# Substitutions in an antibody against a PemK/MazF family toxin

The target was a PemK/MazF family toxin from a type II toxin-antitoxin system of Zoogloea sp., possibly a single domain of that protein.

Target sequence: MTSELRICKGDIVLVAYPYADEEKRKRRPALVLEDANPRGDFAALPITSQAGHQATVALLSADLLGQRLPKASWIRTDQIATLNRNFVHGAYGRLAEAKLTEVLAQLCPRLGCTGAGS

Starting antibody Fv: VH: EVQLVESGGGVVQPGGSLRLSCAASGFIVRYNNMHWVRQAPGKGLEWVSVIKALGNPTYYADSVKGRFSISRDDSKNSLYLQMNSLRTEDTALYYCAKVEIYFDTGDDWVEIAGLVWGQGTTVTVSS VL: QSVLTQPPSASGTPGQRVTISCSGSSSIIGGDDVNWYQQLPGTAPKLLIYSDNKRPSGVPDRFSGSKSGTSASLAISGLQSEDEADYYCAAYEDDDRIVFGGGTKLTVL

This is the structural model for those sequences.
């Protein structure tokens, strides 16, 4: 009955970056932009609770399947990172499909592509 | 609200098998690190196994490695422990648990805290 | 093999302060956050302290945690009869494994 679960596009994962001097057990939420490959690598966008950034998409609790966010939050579309499954120490939930489409529509023009996945 | 309800415990002879279930509500099992922890009668807590969020990977205590298998079923929002080749020392109350998450004050971070526990299901291995 | 060592028992009288120690290796205590669980008789364990010294909502401030070097400590001030329970320290290892201490039975005299 067990199937191998993978990190999938639209998941919100909790990431611990590999910097040994930082506080342990703190995790940063990130939106997964693509299914992880066989090596466990995937592209992601950070999620912040700090207002005033450029290039953001607002994230409301109604946009999440999973746990509610207790603070107003924004997805940073200007900070794509490549992450590995080994940095993932938890998950928070999943972004609703409509909001994911909104994120991609904002992200693609910044990369020089056209027609974000509508 | 978070609830974890274990079932499938019972009495079994040494060498037998048993499958424990944990029905979860108030959260989505796929997005949580999930644990089994056991407690022999009159004894302390012993960690048994973990399955990480998103289903990969799994880890086991040395005392059960090769005999027990943790799994989850996303469609049923449930966690399982398949226990094979049972021994009398496996007699215990088996708890299902999830890792609790808190927001740190003033930061963009969440904090991985300790466990939230179910009430357990009793496994007795006796001849 | 990581081990967390606790005294098997502790006692105090109502109103007093009691401490429960948890010692381990530098790799387990010095490297990872320590959690504490309270287990009242006949009940499941309950998270009491996380991240060495933080209290979940609903845990009274008379419970406090600390960590120094390879030792962690749970302190209970203003001891009450309902504090009679088993107390466990725990820490995460690599790969999100968990090590529990052996437990301390606290008796309120």
């Amino acid at each position: 009955m067990t199937s191998e679960l993978r990190i999938c596009k639209g998941d919100i994962v909790l990431v611990a970056y590999p910097y040994a001097d930082e506080e342990k057990r703190k995790r940063r939420p990130a939106l997964v932009l693509e299914d992880a490959n066989p090596r466990g690598d995937f592209a992601a966008l950070p999620i912040t609770s700090q207002a005033g950034h450029q290039a953001t998409v607002a994230l409301l609790s109604a946009d999440l399947l999973g746990q509610r966010l207790p603070k107003a939050s924004w997805i940073r579309t200007d900070q794509i990172a490549t992450l590995n499954r080994n940095f993932v120490h938890g998950a928070y939930g999943r972004l609703a499909e409509a909001k994911l489409t909104e994120v991609l529509a904002q992200l693609c023009p910044r990369l020089g592509c056209t027609g974000a996945g509508s | 609200e978070v609830q974890l309800v274990e079932s499938g415990g019972g009495v079994v002879q040494p060498g037998g098998s048993l499958r424990l279930s944990c029905a979860a509500s108030g959260f989505i099992v796929r997005y949580n690190n999930m644990h089994w922890v056991r407690q022999a009668p009159g004894k302390g807590l012993e960690w048994v196994s973990v399955i990480k969020a998103l289903g990969n990977p799994t880890y086991y205590a040395d005392s059960v490695k090769g005999r027990f298998s943790i799994s989850r079923d996303d469609s049923k929002n449930s966690l399982y422990l398949q226990m094979n080749s049972l021994r009398t020392e496996d007699t215990a109350l088996y708890y299902c648990a999830k890792v609790e998450i808190y927001f740190d004050t003033g930061d963009d971070w969440v904090e991985i805290a300790g466990l939230v526990w179910g009430q357990g299901t009793t496994v007795t291995v006796s001849s | 093999q990581s081990v967390l060592t606790q005294p098997p028992s502790a006692s105090g009288t109502p109103g007093q302060r009691v401490t429960i120690s948890c010692s381990g290796s530098s790799s387990i205590i010095g490297g990872d956050d320590v959690n504490w669980y309270q287990q009242l008789p006949g009940t499941a364990p309950k998270l009491l302290i996380y991240s060495d010294n933080k209290r979940p909502s609903g845990v009274p401030d008379r419970f406090s945690g600390s960590k120094s070097g390879t030792s962690a400590s749970l302190a209970i001030s203003g001891l009450q009869s309902e504090d009679e329970a088993d107390y466990y320290c725990a820490a995460y290892e690599d790969d999100d494994r968990i090590v529990f201490g052996g437990g301390t039975k606290l008796t309120v005299l």

Numbering is sequential along each chain. The toxin's site combined nonpolar residues (Leu14, Pro29, Pro70, Ala91, Tyr92), a basic stretch from Lys24 to Arg28, a polar segment from Thr48 to Gln50, and acidic Asp11. All structures and binding effects here were computed, not observed. Each trial modified the best design so far, called the reference.

## Trial 1

Heavy-chain L54N/T105P made predicted binding deteriorate sharply relative to the starting reference. Leu54 had packed against toxin Ala91, whereas polar Asn54 lay against Leu5. Position 105 only grazed the toxin in either form. Heavy-chain Arg30 also lost its salt bridge to toxin Asp11, so the damage may have spread beyond the substituted positions.

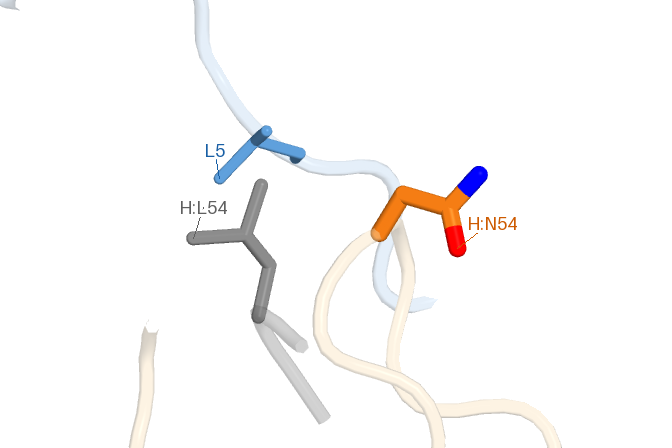
Heavy-chain L54N near toxin Leu5, with the old binder laid onto the new pose, the old side chain gray, the new one orange and the toxin blue. Only one of the repeated predictions is pictured each time, with dashes for its possible hydrogen bonds; the text goes by what most predictions agree on, which may be fewer bonds.

## Trial 2

All told, the variant with heavy-chain D108E and light-chain G30D was predicted to bind about as well as the reference, which stayed. Glu108 kept the hydrogen bond and packing with toxin Thr48 but gave up Ser49 and Gln50, suggesting that a longer acid could do much of the job. Light-chain position 30 made no lasting contact either way.

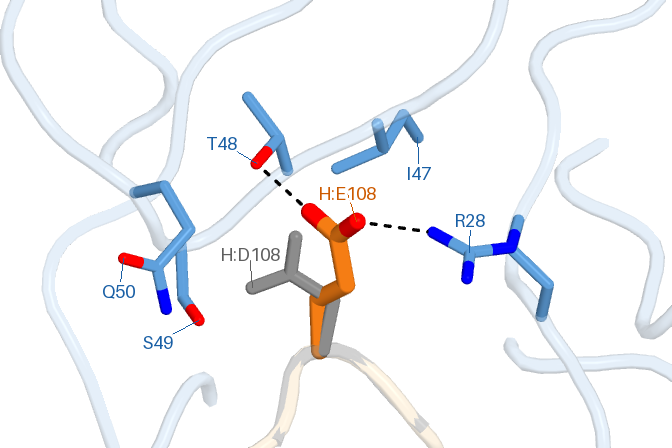
Heavy-chain D108E beside toxin Thr48, Ser49 and Gln50.

## Trial 3

Given heavy-chain R30I/F103V, binding was expected to diminish. Uncharged Ile30 lost arginine's salt bridge to toxin Asp11 and its hydrogen bond to the Arg6 backbone. Val103 still met toxin Pro70 but no longer reached Tyr92 as the larger ring had. Either loss could have been responsible.

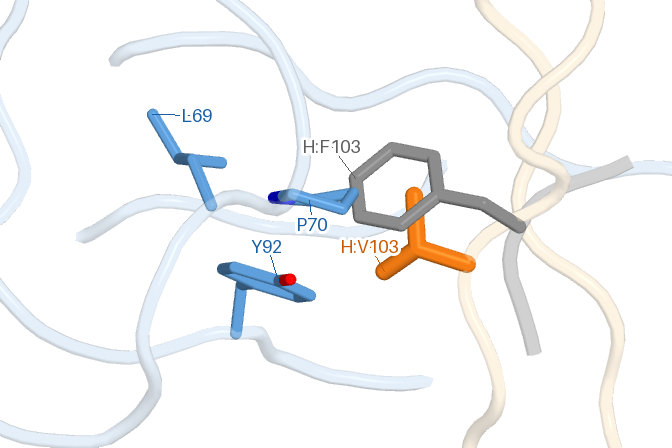
Heavy-chain F103V among toxin Leu69, Pro70 and Tyr92.

## Trial 4

With heavy-chain W109E and light-chain G30R, predicted binding improved, and this variant became the reference. Trp109 had lain across toxin Lys26, Arg27 and Arg28. Glu109 formed a salt bridge with Lys26, which heavy-chain Asp104 relinquished. An acid plausibly suited this basic stretch, although its effect was not isolated. Light-chain Arg30 found no stable partner, while light-chain Asp33 gained a salt bridge to toxin Lys24.

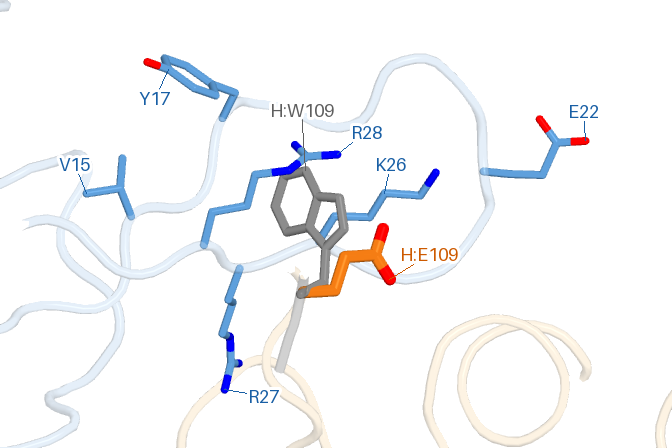
Heavy-chain W109E beside toxin Lys26, Arg27 and Arg28.

## Trial 5

Overall, the heavy-chain G55R/F103S/D107E variant was predicted to bind more weakly. Phe103 had packed against toxin Pro29, Ser49 and Tyr92; in a shifted pose, small Ser103 met Pro70 and Lys71 instead. Position 107 moved its backbone hydrogen bond from toxin Arg28 to Ser49, and Arg55 made no persistent contact. Losing aromatic packing was one likely cost.

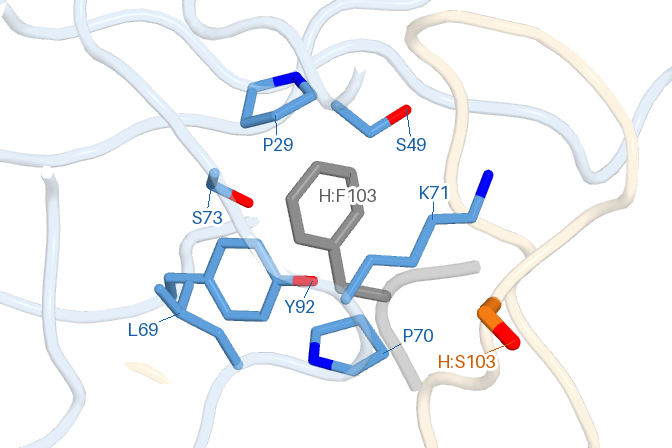
Heavy-chain F103S with toxin Pro29, Pro70, Lys71 and Tyr92.

## Trial 6

Given heavy-chain D108T/V110Y, the expectation was diminished binding. Asp108 had hydrogen-bonded to toxin Thr48 and Ser49, which Thr108 merely brushed. Tyr110 retained valine's contacts and added toxin Tyr92, but heavy-chain Ile101 lost that same partner. The added ring apparently could not offset the missing polar bonds, and may itself have displaced a neighbor.

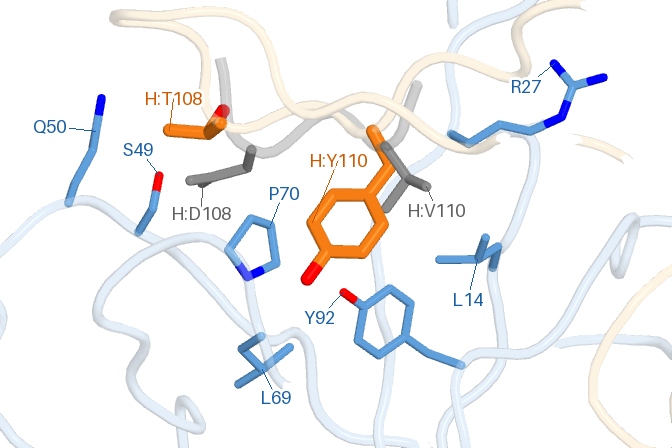
Heavy-chain D108T/V110Y with toxin Leu14, Arg27, Ser49 and Tyr92.

## Trial 7

Heavy-chain Y31N/D108Y caused computed binding to deteriorate greatly. Tyr31 had hydrogen-bonded to toxin Asp11 and packed against Ala91, Gly93 and Arg94. Asn31 kept only Ala91 of these and bonded to Gln67. Bulky Tyr108 spread to toxin Pro29, Ile47, Pro70, Lys71 and Ser73, but the pose shifted and heavy-chain Arg30 lost its bridge to Asp11. Broader local contact seemingly came at the expense of the overall fit.

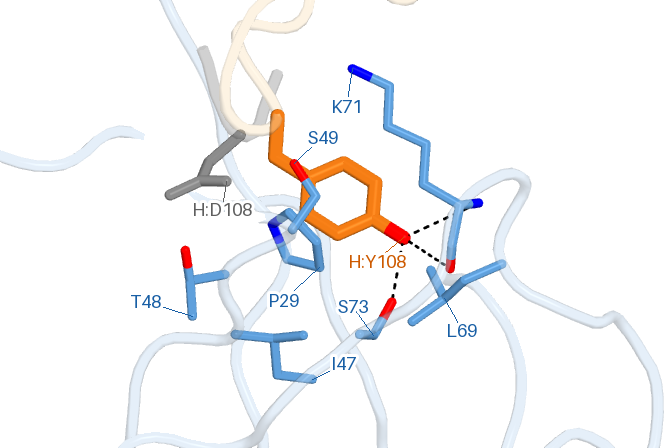
Heavy-chain D108Y among toxin Pro29, Ile47, Thr48, Lys71 and Ser73.

## Trial 8

Taken together, heavy-chain L54E and light-chain D95L gave far weaker predicted binding. Glu54 lost leucine's packing against toxin Ala91 and its backbone hydrogen bond with Arg6, while Leu95 could not maintain the salt bridge to toxin Arg27. Heavy-chain Arg30 also lost its bonds to Arg6 and Asp11. A new acid near Asp11 may have been unfavorable.

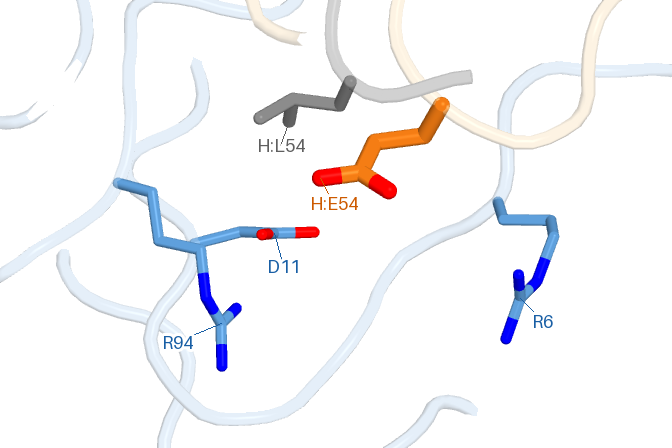
Heavy-chain L54E near toxin Arg6, Asp11 and Arg94, with the old binder laid onto the new pose.

## Trial 9

Given heavy-chain G55A/D108S/E109D, binding was expected to decline. Ser108 still packed against toxin Thr48 but lacked aspartate's hydrogen bonds. Asp109 formed its salt bridge with toxin Arg28 instead of Lys26, and Ala55 settled against Leu5. As in trial 6, the bonds lost at position 108 offered a plausible explanation.

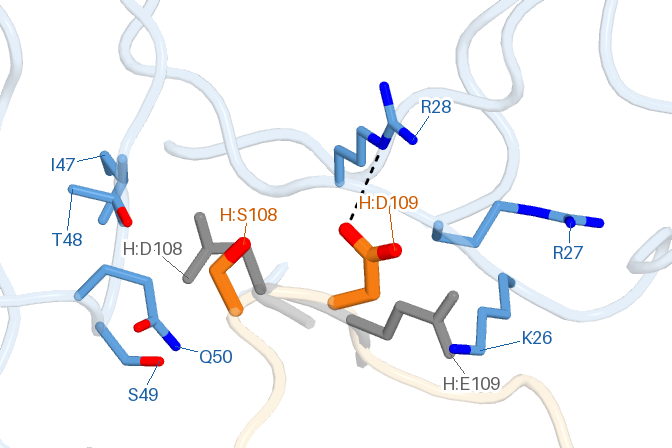
Heavy-chain D108S/E109D with toxin Lys26, Arg28, Thr48 and Ser49.

## Trial 10

With heavy-chain N56D/I101L/I112L, modelled binding improved, and all three substitutions entered the reference. Leu101 kept toxin Tyr92 and added Gln67, while heavy-chain Val110 also reached Tyr92. Position 112 still packed against toxin Arg27, and position 56 still skimmed Ser3. Leucine's different branching at 101 may have fitted better, though it was not tested alone.

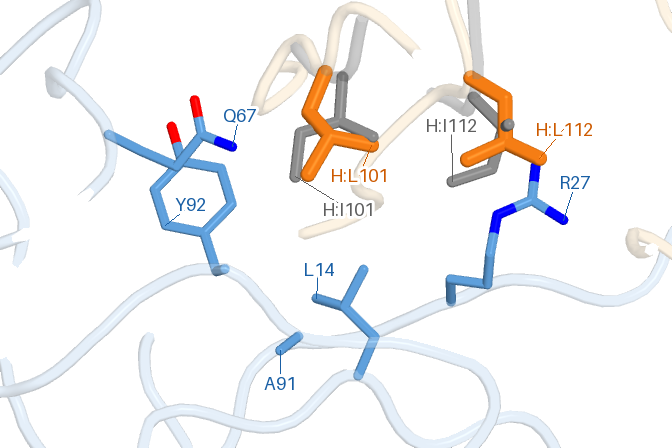
Heavy-chain I101L/I112L with toxin Arg27, Gln67 and Tyr92.

## Trial 11

On balance, the variant with heavy-chain L112R and light-chain D95S was predicted to bind much like the reference, and was not kept. Arg112 preserved packing against toxin Arg27 but brought like charges together, and Ser95 lost its salt bridge to that residue. These contacts did not explain the unchanged outcome.

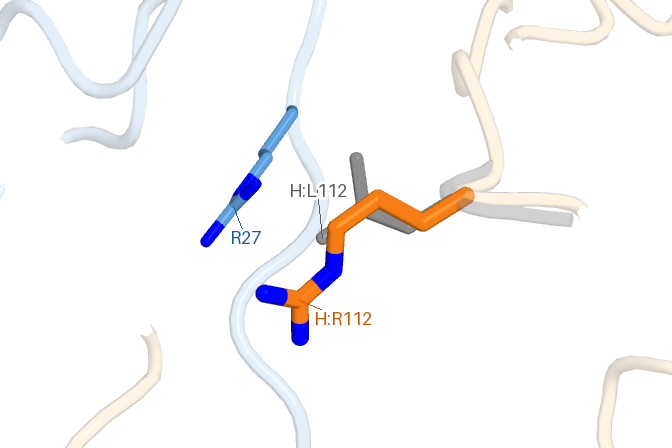
Heavy-chain L112R beside toxin Arg27.

## Trial 12

Given heavy-chain L54I/D107E/D108Y, greatly diminished binding was expected. Ile54 retained toxin Ala91 but lost the backbone bond with Arg6. Glu107 lost the salt bridge to toxin Lys26 and the backbone bond to Arg28. Tyr108 again traded hydrogen bonds with Thr48 and Ser49 for wider packing, and heavy-chain Tyr31 lost its hydrogen bond to toxin Asp11. With trial 7, this suggested that tyrosine fitted poorly at 108.

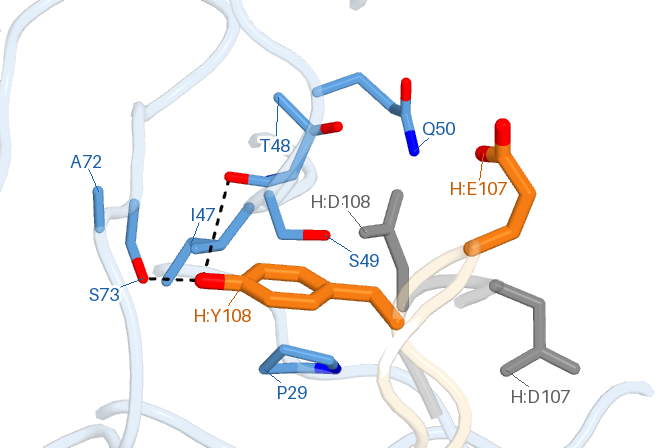
Heavy-chain D107E/D108Y with toxin Pro29, Ile47, Thr48, Ser49 and Ser73.

## Trial 13

With heavy-chain R30T/L54I and light-chain D95A, predicted binding deteriorated. Short, neutral Thr30 lost arginine's bonds to toxin Arg6 and Asp11, Ile54 again lacked the backbone bond with Arg6, and Ala95 gave up the bridge to Arg27. Because losing that bridge had been tolerated in trial 11, the heavy-chain substitutions seemed the likelier cause.

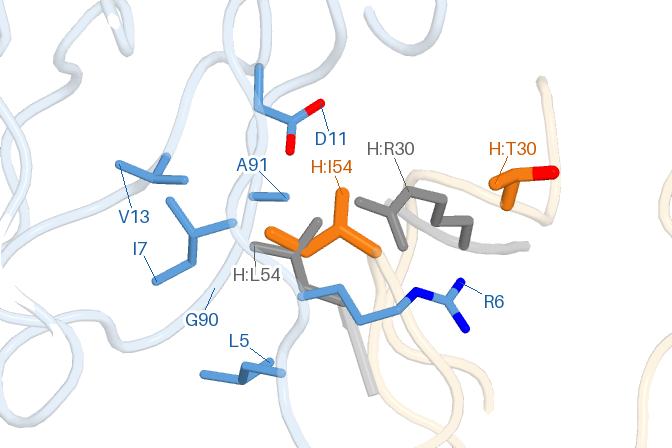
Heavy-chain R30T/L54I near toxin Arg6, Asp11 and Ala91.

## Trial 14

All told, the heavy-chain T58A/D107T variant was predicted to bind more strongly and became the reference. Position 58 had no lasting contact in either form, and Thr107 lost aspartate's bonds to toxin Lys26 and Arg28, so direct contacts did not explain the gain. The surrounding heavy-chain loop may have settled better: Phe103 gained packing against toxin Leu69, Thr105 met Pro70, and Glu109 formed a salt bridge with Arg28.

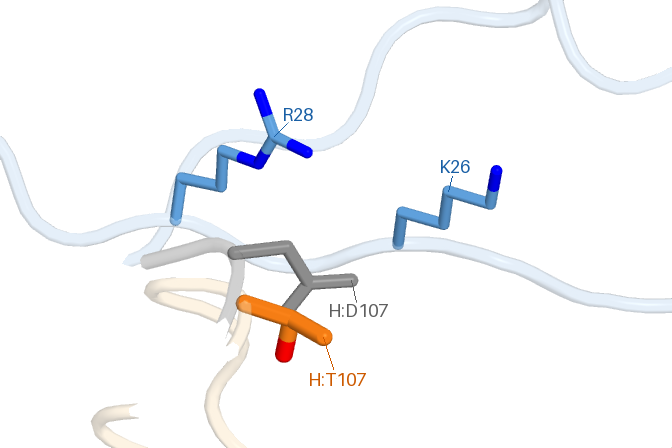
Heavy-chain D107T beside toxin Lys26 and Arg28.

## The resulting design

The best design came from trial 14 and carried heavy-chain N56D/T58A/I101L/D107T/W109E/I112L with light-chain G30R. It was predicted to bind far better than the starting antibody, through a confidently modelled interface.

Final sequence: VH: EVQLVESGGGVVQPGGSLRLSCAASGFIVRYNNMHWVRQAPGKGLEWVSVIKALGDPAYYADSVKGRFSISRDDSKNSLYLQMNSLRTEDTALYYCAKVELYFDTGTDEVELAGLVWGQGTTVTVSS VL: QSVLTQPPSASGTPGQRVTISCSGSSSIIRGDDVNWYQQLPGTAPKLLIYSDNKRPSGVPDRFSGSKSGTSASLAISGLQSEDEADYYCAAYEDDDRIVFGGGTKLTVL

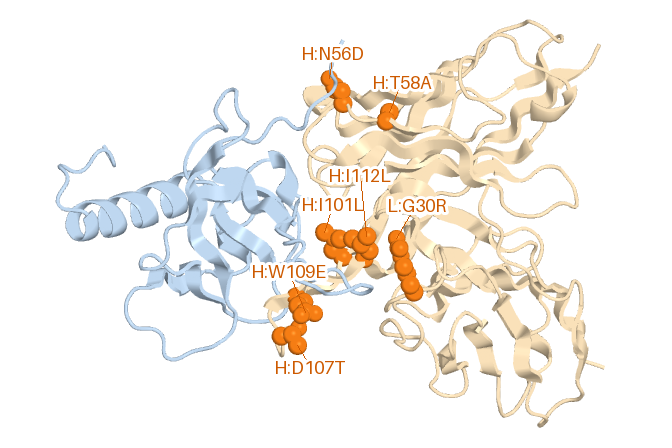
The whole final complex, with the toxin pale blue, the antibody pale orange and side chains that differ from the start as orange spheres.

## What this target wants from a binder

The predictions favored an interface carried mainly by the heavy chain, although substitutions always came in groups, so individual preferences remain inferences. Heavy-chain Arg30 and Tyr31 supplied a positive charge and a hydrogen-bonding ring for toxin Asp11, with Leu54 against Ala91. Nonpolar heavy-chain Leu101, Phe103 and Val110 covered the patch around toxin Tyr92. Acids were favored at heavy-chain 108, for hydrogen bonding around toxin Thr48, and at 109, facing Lys26 and Arg28. Those at heavy-chain 107 and light-chain 95 appeared dispensable.

On the heavy chain, the predictions argued against replacing Arg30, Tyr31 or Leu54, shrinking Phe103, or placing a neutral side chain, especially tyrosine, at 108. They also disfavored every variant that loosened the hold on toxin Asp11, whatever contacts it gained elsewhere.